Minibinder design against a bacterial glycoside hydrolase

The target is a bacterial glycoside hydrolase, possibly a single domain of it: MSSINFRVVDLFHLDTVNSFQQAANAGLWGVIHKATTGATGSDSAYASRRQPALDAGLLWGAYHFGSNADVTQQVDNFLTIAQPDANTLVALDFEPYSGDQMTLDQAQQFLELIEQQLGRKAVLYSGSLIKQDLGSTINSYFGSHRLWLADYSSSPSVQASWSTYWLWQYTDGSVDLTPNSIAGIPGDSSGNLDCNSFSGTLADLTSEWAS

The starting design is a 69-residue minibinder: GKKMTEEDKRKIKQYEKEMAELRKLKAIYTNLYESGKISEETYKVFLEINLAKVGKLAIAKKIILKRYD

Predicted starting complex, target first:
Amino acid sequence: MSSINFRVVDLFHLDTVNSFQQAANAGLWGVIHKATTGATGSDSAYASRRQPALDAGLLWGAYHFGSNADVTQQVDNFLTIAQPDANTLVALDFEPYSGDQMTLDQAQQFLELIEQQLGRKAVLYSGSLIKQDLGSTINSYFGSHRLWLADYSSSPSVQASWSTYWLWQYTDGSVDLTPNSIAGIPGDSSGNLDCNSFSGTLADLTSEWAS
Amino acid sequence: GKKMTEEDKRKIKQYEKEMAELRKLKAIYTNLYESGKISEETYKVFLEINLAKVGKLAIAKKIILKRYD
């Protein structure tokens, strides 16, 4: 198996960050940080981490953990907390959520409202849920969004609406796919860190990040 | 933030137990391979299956953790 091109971490408040500068020096290119959950939740580490990551020269992104709450309220919560500028990647985290799961229709509505408000498409983060909800259907609307795939196997697969992923979350640190660590960001209390692969150059990632 | 429900805590503990069992099994198969008792082909198939199972459990655990701000 070819080496995995670890370029981006994704983080939330349970991850420890000692130094974004150390991670940038070690070859990290970007950070995508949890901003919000549903209509009212906000990640306590988002606001304080944004400027230090930017100061280290890292690309900065924000993600929303989708729920079955009212979609307009979820968009308002996300944009209020994330405060994305023109260089900020925005992402919808579309995953199972027992009792509160965002529906496929709500995911589409969220993506449409984000595009309307920002003038650009969000990235879709998903794994099992988009595969389950679309099955074998080719859906051109979802397929028009870049895919940030969660698949912790040696042979990742994408749902039929995509030819490939844009970003591949290949481990959370506890799975035997490497690299699974980086200087300056030890991850959660068990040393686990969400690691993402991008197969292009830094110039490619930079031009595509908030496109 | 919300406090984690007892059901979610039990799910996390169960996922961790299953992952630990899969890691123990991987160690057994690695020793069999390194001692020449199974082929490289057999070992690679086992690793793919074991990795996929651990990966699904790890994702399921992270999904629960992300519900809580």

All structures and effects on binding described here are computed by a model, not measured.

Step 1. The double edit K26R/L65R is predicted to leave affinity about the same. In the binder's first helix, Arg26 keeps the salt bridge that lysine makes with target Asp176. In the second helix, Arg65 rests against target Phe12 as leucine does and adds a salt bridge to target Asp188. This and the new contacts elsewhere bring no net benefit, so the starting design remains the incumbent, the best design so far and the basis for the next edit.

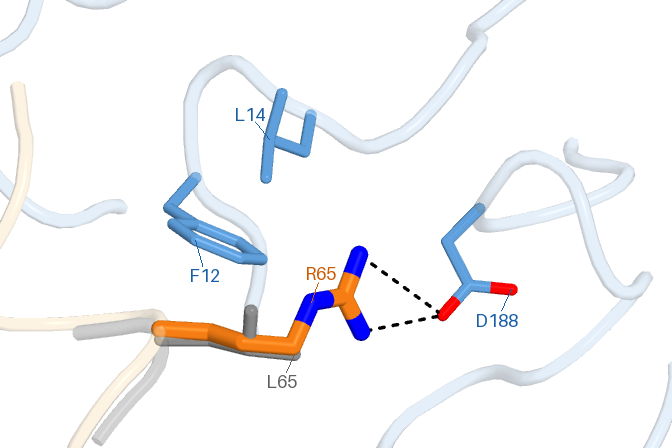
L65R beside target Phe12, Leu14 and Asp188, with the old side chain in gray, the new one in orange and target residues in blue. Each close-up shows one of several predicted models, with close polar atoms joined by dashes; only those that persist from model to model count as bonds in the text.

Step 2. L51K is expected to reduce affinity sharply. Leu51, in the binder's second helix, nestles among the target loop residues Ser153, Ser154, Val175, Asp176 and Leu177. With lysine there, the model cannot place the binder reliably, probably because a charged group suits this partly hydrophobic site poorly. Leu51 stays.

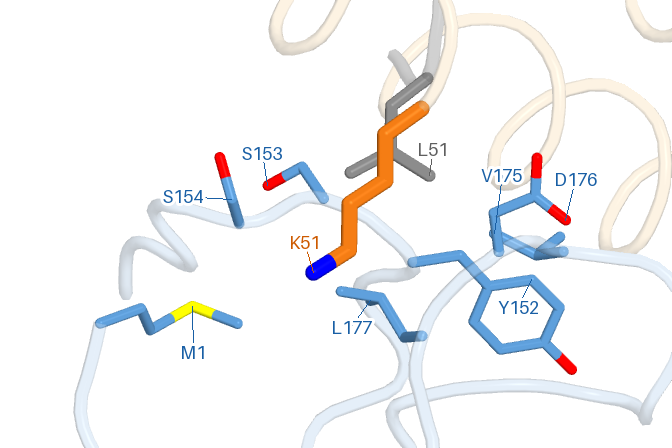
L51K overlaid on the incumbent's pose, near target Ser153, Ser154, Val175, Asp176 and Leu177.

Step 3. For L51G/I59V, the predicted effect is strongly negative. Glycine removes the side chain that spans those target loops, while valine shortens binder Ile59 where it meets target Tyr152. No dependable binding mode emerges. Lost packing and glycine's tendency to loosen a helix are plausible causes, but the two edits cannot be separated, and both are dropped.

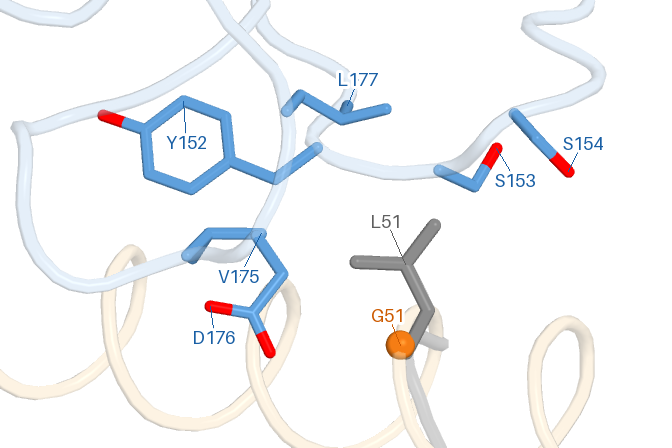
L51G overlaid on the incumbent's pose, with target Tyr152 to Ser154 and Val175 to Leu177.

Step 4. R23S is predicted to be very harmful. From the binder's first helix, Arg23 donates a hydrogen bond to the backbone of target Ser174. Serine is presumably too short to cross that gap, and the variant's position on the target becomes uncertain. The incumbent is unchanged.

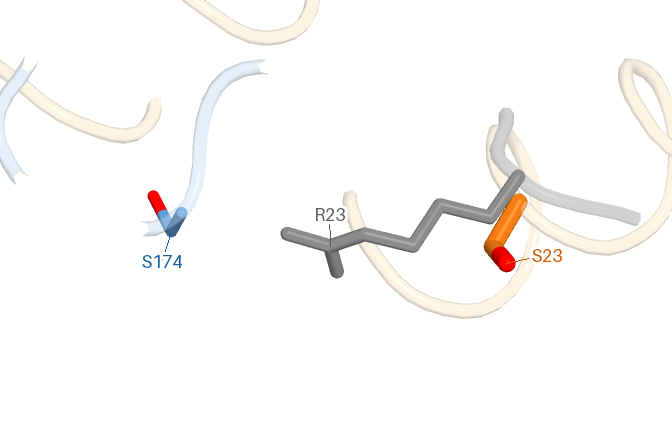
R23S next to target Ser174.

Step 5. K26E is expected to reduce affinity greatly. Binder Lys26 pairs with target Asp176, and glutamate would turn that attraction into repulsion between two acids. This may be why the model finds no convincing complex, whereas the positively charged arginine of step 1 is tolerated. The edit is discarded.

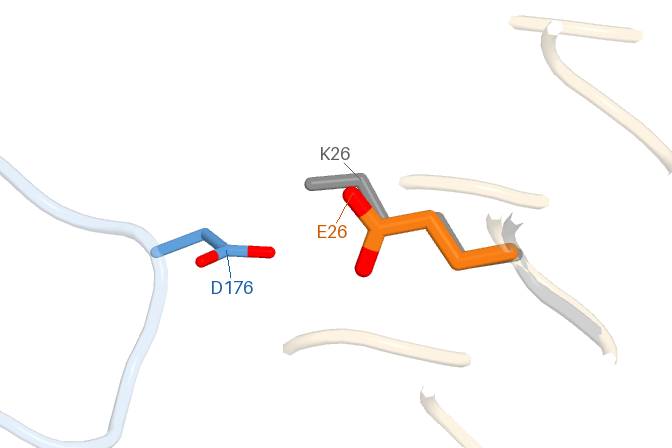
K26E superimposed on the incumbent's pose, beside target Asp176.

Step 6. With A58K, the predicted effect is large and negative. Ala58, in the binder's second helix, lies against target Tyr152. A long, charged lysine may not fit where a methyl group does, although the variant is too uncertainly placed to confirm this. Alanine is retained.

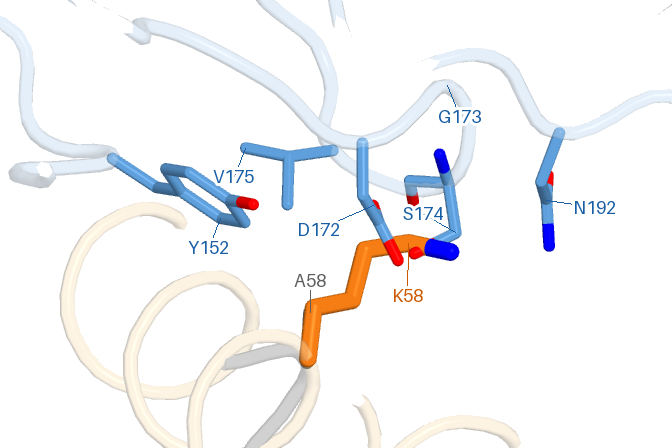
A58K overlaid on the incumbent's pose, among target Tyr152, Asp172, Ser174, Val175 and Asn192.

Step 7. K62Y is predicted to be severely harmful. Lys62, a turn further along the binder's second helix, forms a salt bridge with target Asp194. Tyrosine removes the charge and adds a bulky ring, either of which could explain why no clear docking arrangement remains. The incumbent stands.

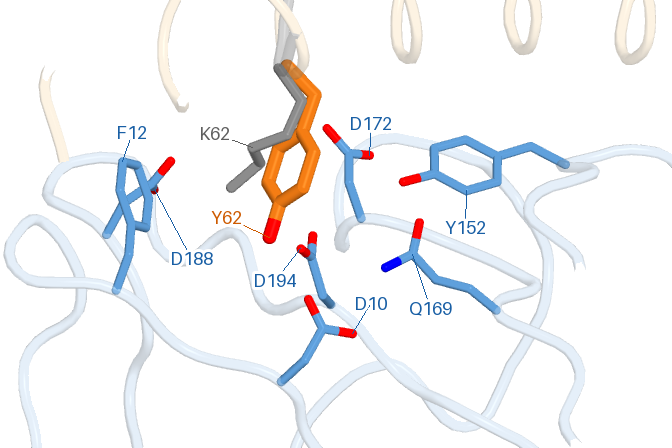
K62Y superimposed on the incumbent's pose, near target Phe12, Tyr152, Asp172 and Asp194.

Step 8. K26H is expected to reduce affinity substantially. Histidine is shorter than lysine and mostly uncharged at neutral pH, making it a poorer partner for target Asp176, and the model gives no trustworthy placement. Together with the arginine and glutamate variants, this suggests that binder position 26 needs a long, positive side chain. Lys26 is kept.

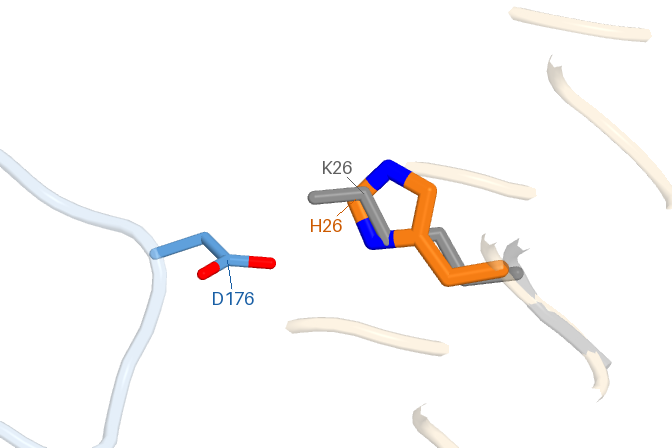
K26H overlaid on the incumbent's pose, beside target Asp176.

Step 9. V54F/Y68F is expected to enhance affinity. In the binder's second helix, Val54 only grazes target Ser174 and Val175, whereas the larger Phe54 packs against both. In the binder's terminal loop, Tyr68 makes glancing contact with target His13 and Lys34, while Phe68 forms a backbone hydrogen bond to Lys34. Elsewhere, binder Asp8 gains a hydrogen bond to target Tyr97, and binder Lys62 and Leu65 settle against target Phe12 and Leu14, respectively, though binder Asp69 loses its hydrogen bond to target Thr37. The ring at position 54 plausibly fills space that valine leaves open, but neither edit is tested alone. Both pass into the new incumbent.

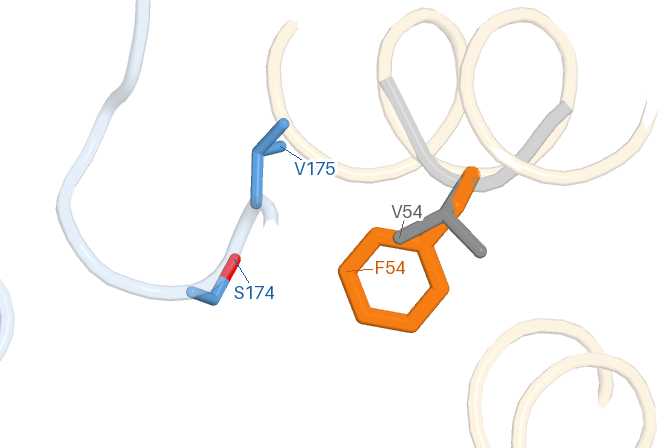
V54F with target Ser174 and Val175.

Step 10. D69Q has a negative predicted effect. Asp69, the binder's last residue, makes a salt bridge with target Lys34 and contacts target His13, Gly41 and Ser42. Glutamine keeps the backbone hydrogen bond to His13 and the contact with Gly41, but gives up the salt bridge and both the packing and the hydrogen bond at Ser42. Binder Leu65 also leaves target Leu14, and binder Phe68 loses its bond to target Lys34. The short acid appears to help seat the whole end of the chain, and it stays.

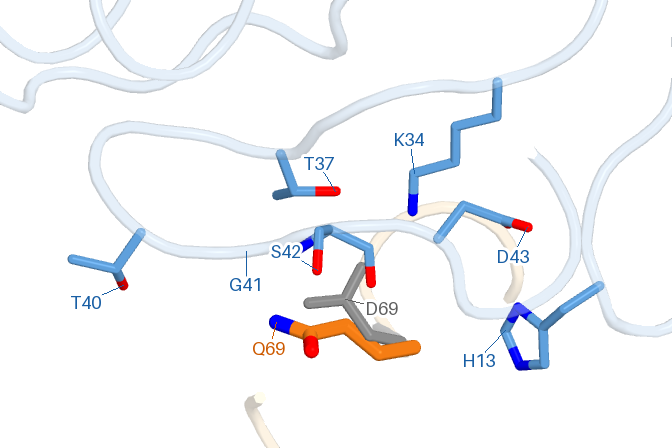
D69Q among target His13, Lys34, Thr37, Gly41 and Ser42.

Step 11. K66I is predicted to be highly harmful. Near the end of the binder's second helix, Lys66 forms salt bridges with target Asp93 and Glu95, touches target Phe12 and Phe65, and makes a backbone hydrogen bond to target Lys34. Isoleucine offers hydrocarbon to the rings but no charge to the acids, a likely reason that the variant has no well-defined bound position. The edit is rejected.

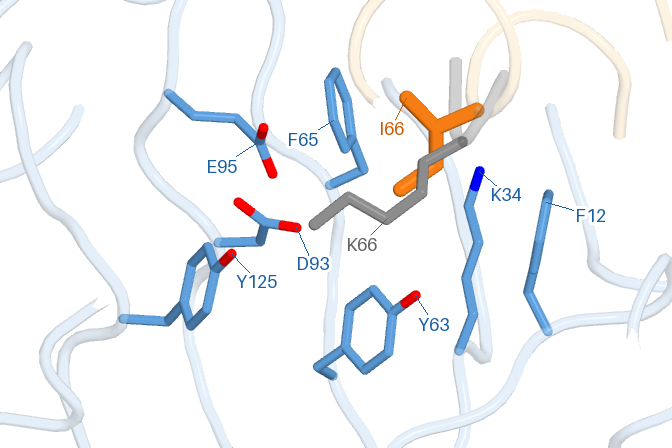
K66I with target Phe12, Lys34, Phe65, Asp93 and Glu95.

Step 12. For E48T, the model predicts a strongly negative effect. Glu48, in the binder's second helix, merely brushes target Ser154, and threonine makes no consistent contact. Binder Leu51, Lys62 and Phe68 lose their contacts with target Leu177, Phe12 and Lys34, respectively. Glu48's own slight contact does not explain so large an effect. The incumbent keeps glutamate.

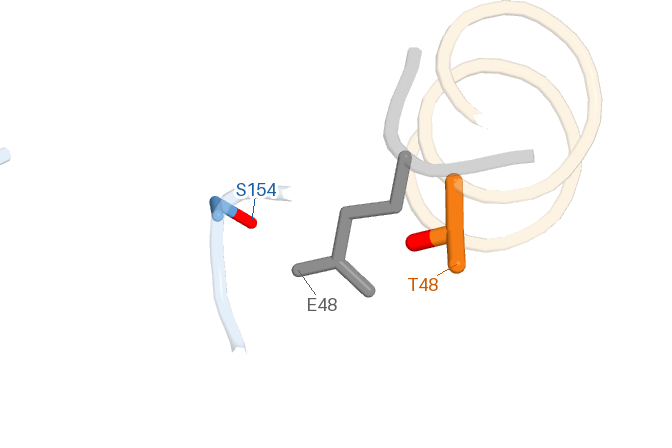
E48T near target Ser154.

Step 13. F68L is predicted to be harmless, with no clear gain. Binder Leu68 preserves the backbone hydrogen bond to target Lys34, which needs no aromatic ring. Binder Asp69 loses its salt bridge to that lysine at little apparent cost, suggesting that the bridge alone does not account for step 10. Phe68 remains in the incumbent.

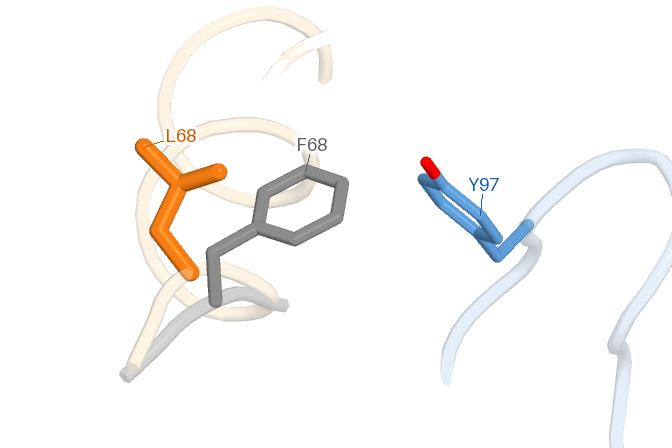
F68L beside target Tyr97.

Step 14. R67Y is predicted to be helpful. At the end of the binder's second helix, Arg67 lies against target Thr37, Phe65, Tyr97 and Asp100, forming a salt bridge with the last. Tyrosine keeps these neighbors, replaces the salt bridge with a hydrogen bond and adds a backbone hydrogen bond to Thr37. Binder Ile63 now reaches target Tyr97, while binder Lys66 touches target Tyr63 and hydrogen-bonds to target Tyr125. A ring with a polar tip seems well matched to this aromatic patch edged by an acid. The variant becomes the incumbent.

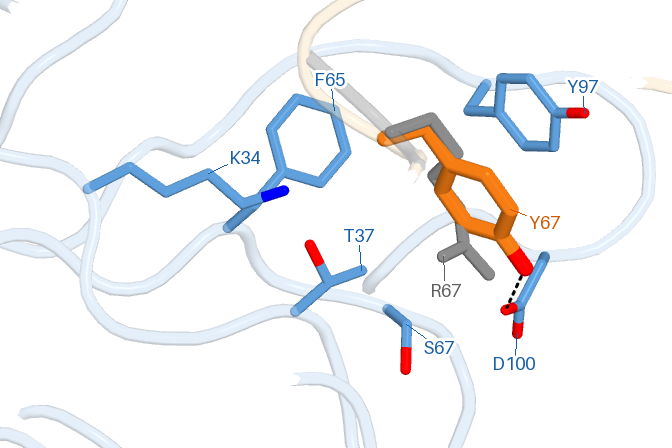
R67Y among target Thr37, Phe65, Tyr97 and Asp100.

Step 15. With F68Q, the predicted effect is neutral. In the incumbent, binder Phe68 now leans on target Tyr97. Glutamine loses that contact, as does binder Ile63, but the backbone hydrogen bond to target Lys34 survives. As with leucine, the backbone seems to matter more than the ring. The edit is not carried forward.

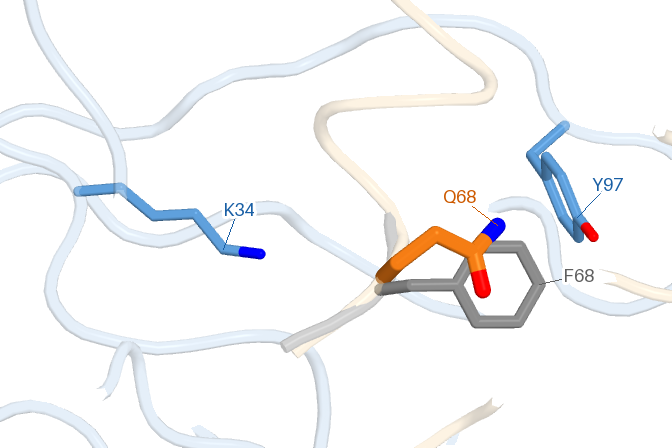
F68Q with target Lys34 and Tyr97.

Step 16. K62E is expected to reduce affinity drastically. Binder Lys62 runs alongside target Phe12 and pairs with target Asp194. Glutamate would set one negative charge against another, and the model no longer settles on a binding mode. Since uncharged tyrosine also fares badly, the positive charge is probably what this position needs. Lysine stays.

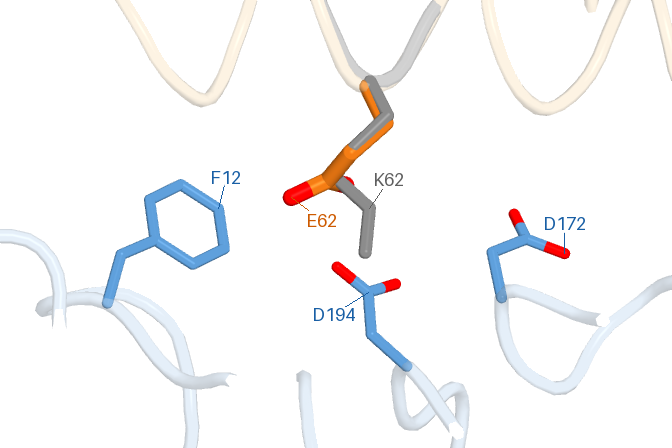
K62E overlaid on the incumbent's pose, near target Phe12, Asp172 and Asp194.

The best design overall is the incumbent from step 14, which carries V54F/R67Y/Y68F. It is predicted to bind far better than the starting design, and its interface is modelled with confidence.

Its sequence is: GKKMTEEDKRKIKQYEKEMAELRKLKAIYTNLYESGKISEETYKVFLEINLAKFGKLAIAKKIILKYFD

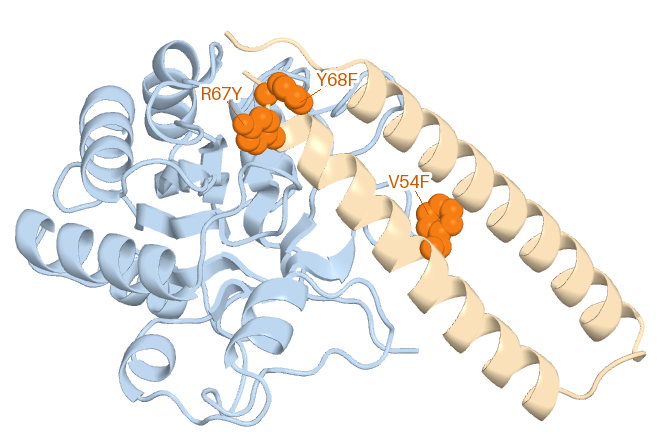
The whole final complex, with the target in pale blue, the binder in pale orange and the side chains that differ from the start as orange spheres.

Against this target, the predictions favor long, positive side chains facing the acids: binder Lys26 (or arginine) at target Asp176, binder Lys62 at target Asp194, and binder Lys66 at target Asp93 and Glu95. They also favor the reach of binder Arg23 to the backbone of target Ser174. Along the second helix, nonpolar binder residues Leu51, Phe54, Ala58 and Ile59 cover the target loops around Tyr152 and Val175, with the caveat that Phe54 is only assessed together with Y68F. Near the binder's end, tyrosine is preferred to arginine at position 67, against target Phe65, Tyr97 and Asp100, and aspartate to glutamine at position 69. Position 68 appears to work mainly through its backbone and accepts phenylalanine, leucine or glutamine.

The predictions argue against removing or reversing the positive charge at binder positions 26, 62 and 66, shortening Arg23 to serine, putting lysine at 51 or 58, and trimming 51 and 59 together. They also favor keeping binder Glu48, whose sparse contact with the target does not make it safe to edit.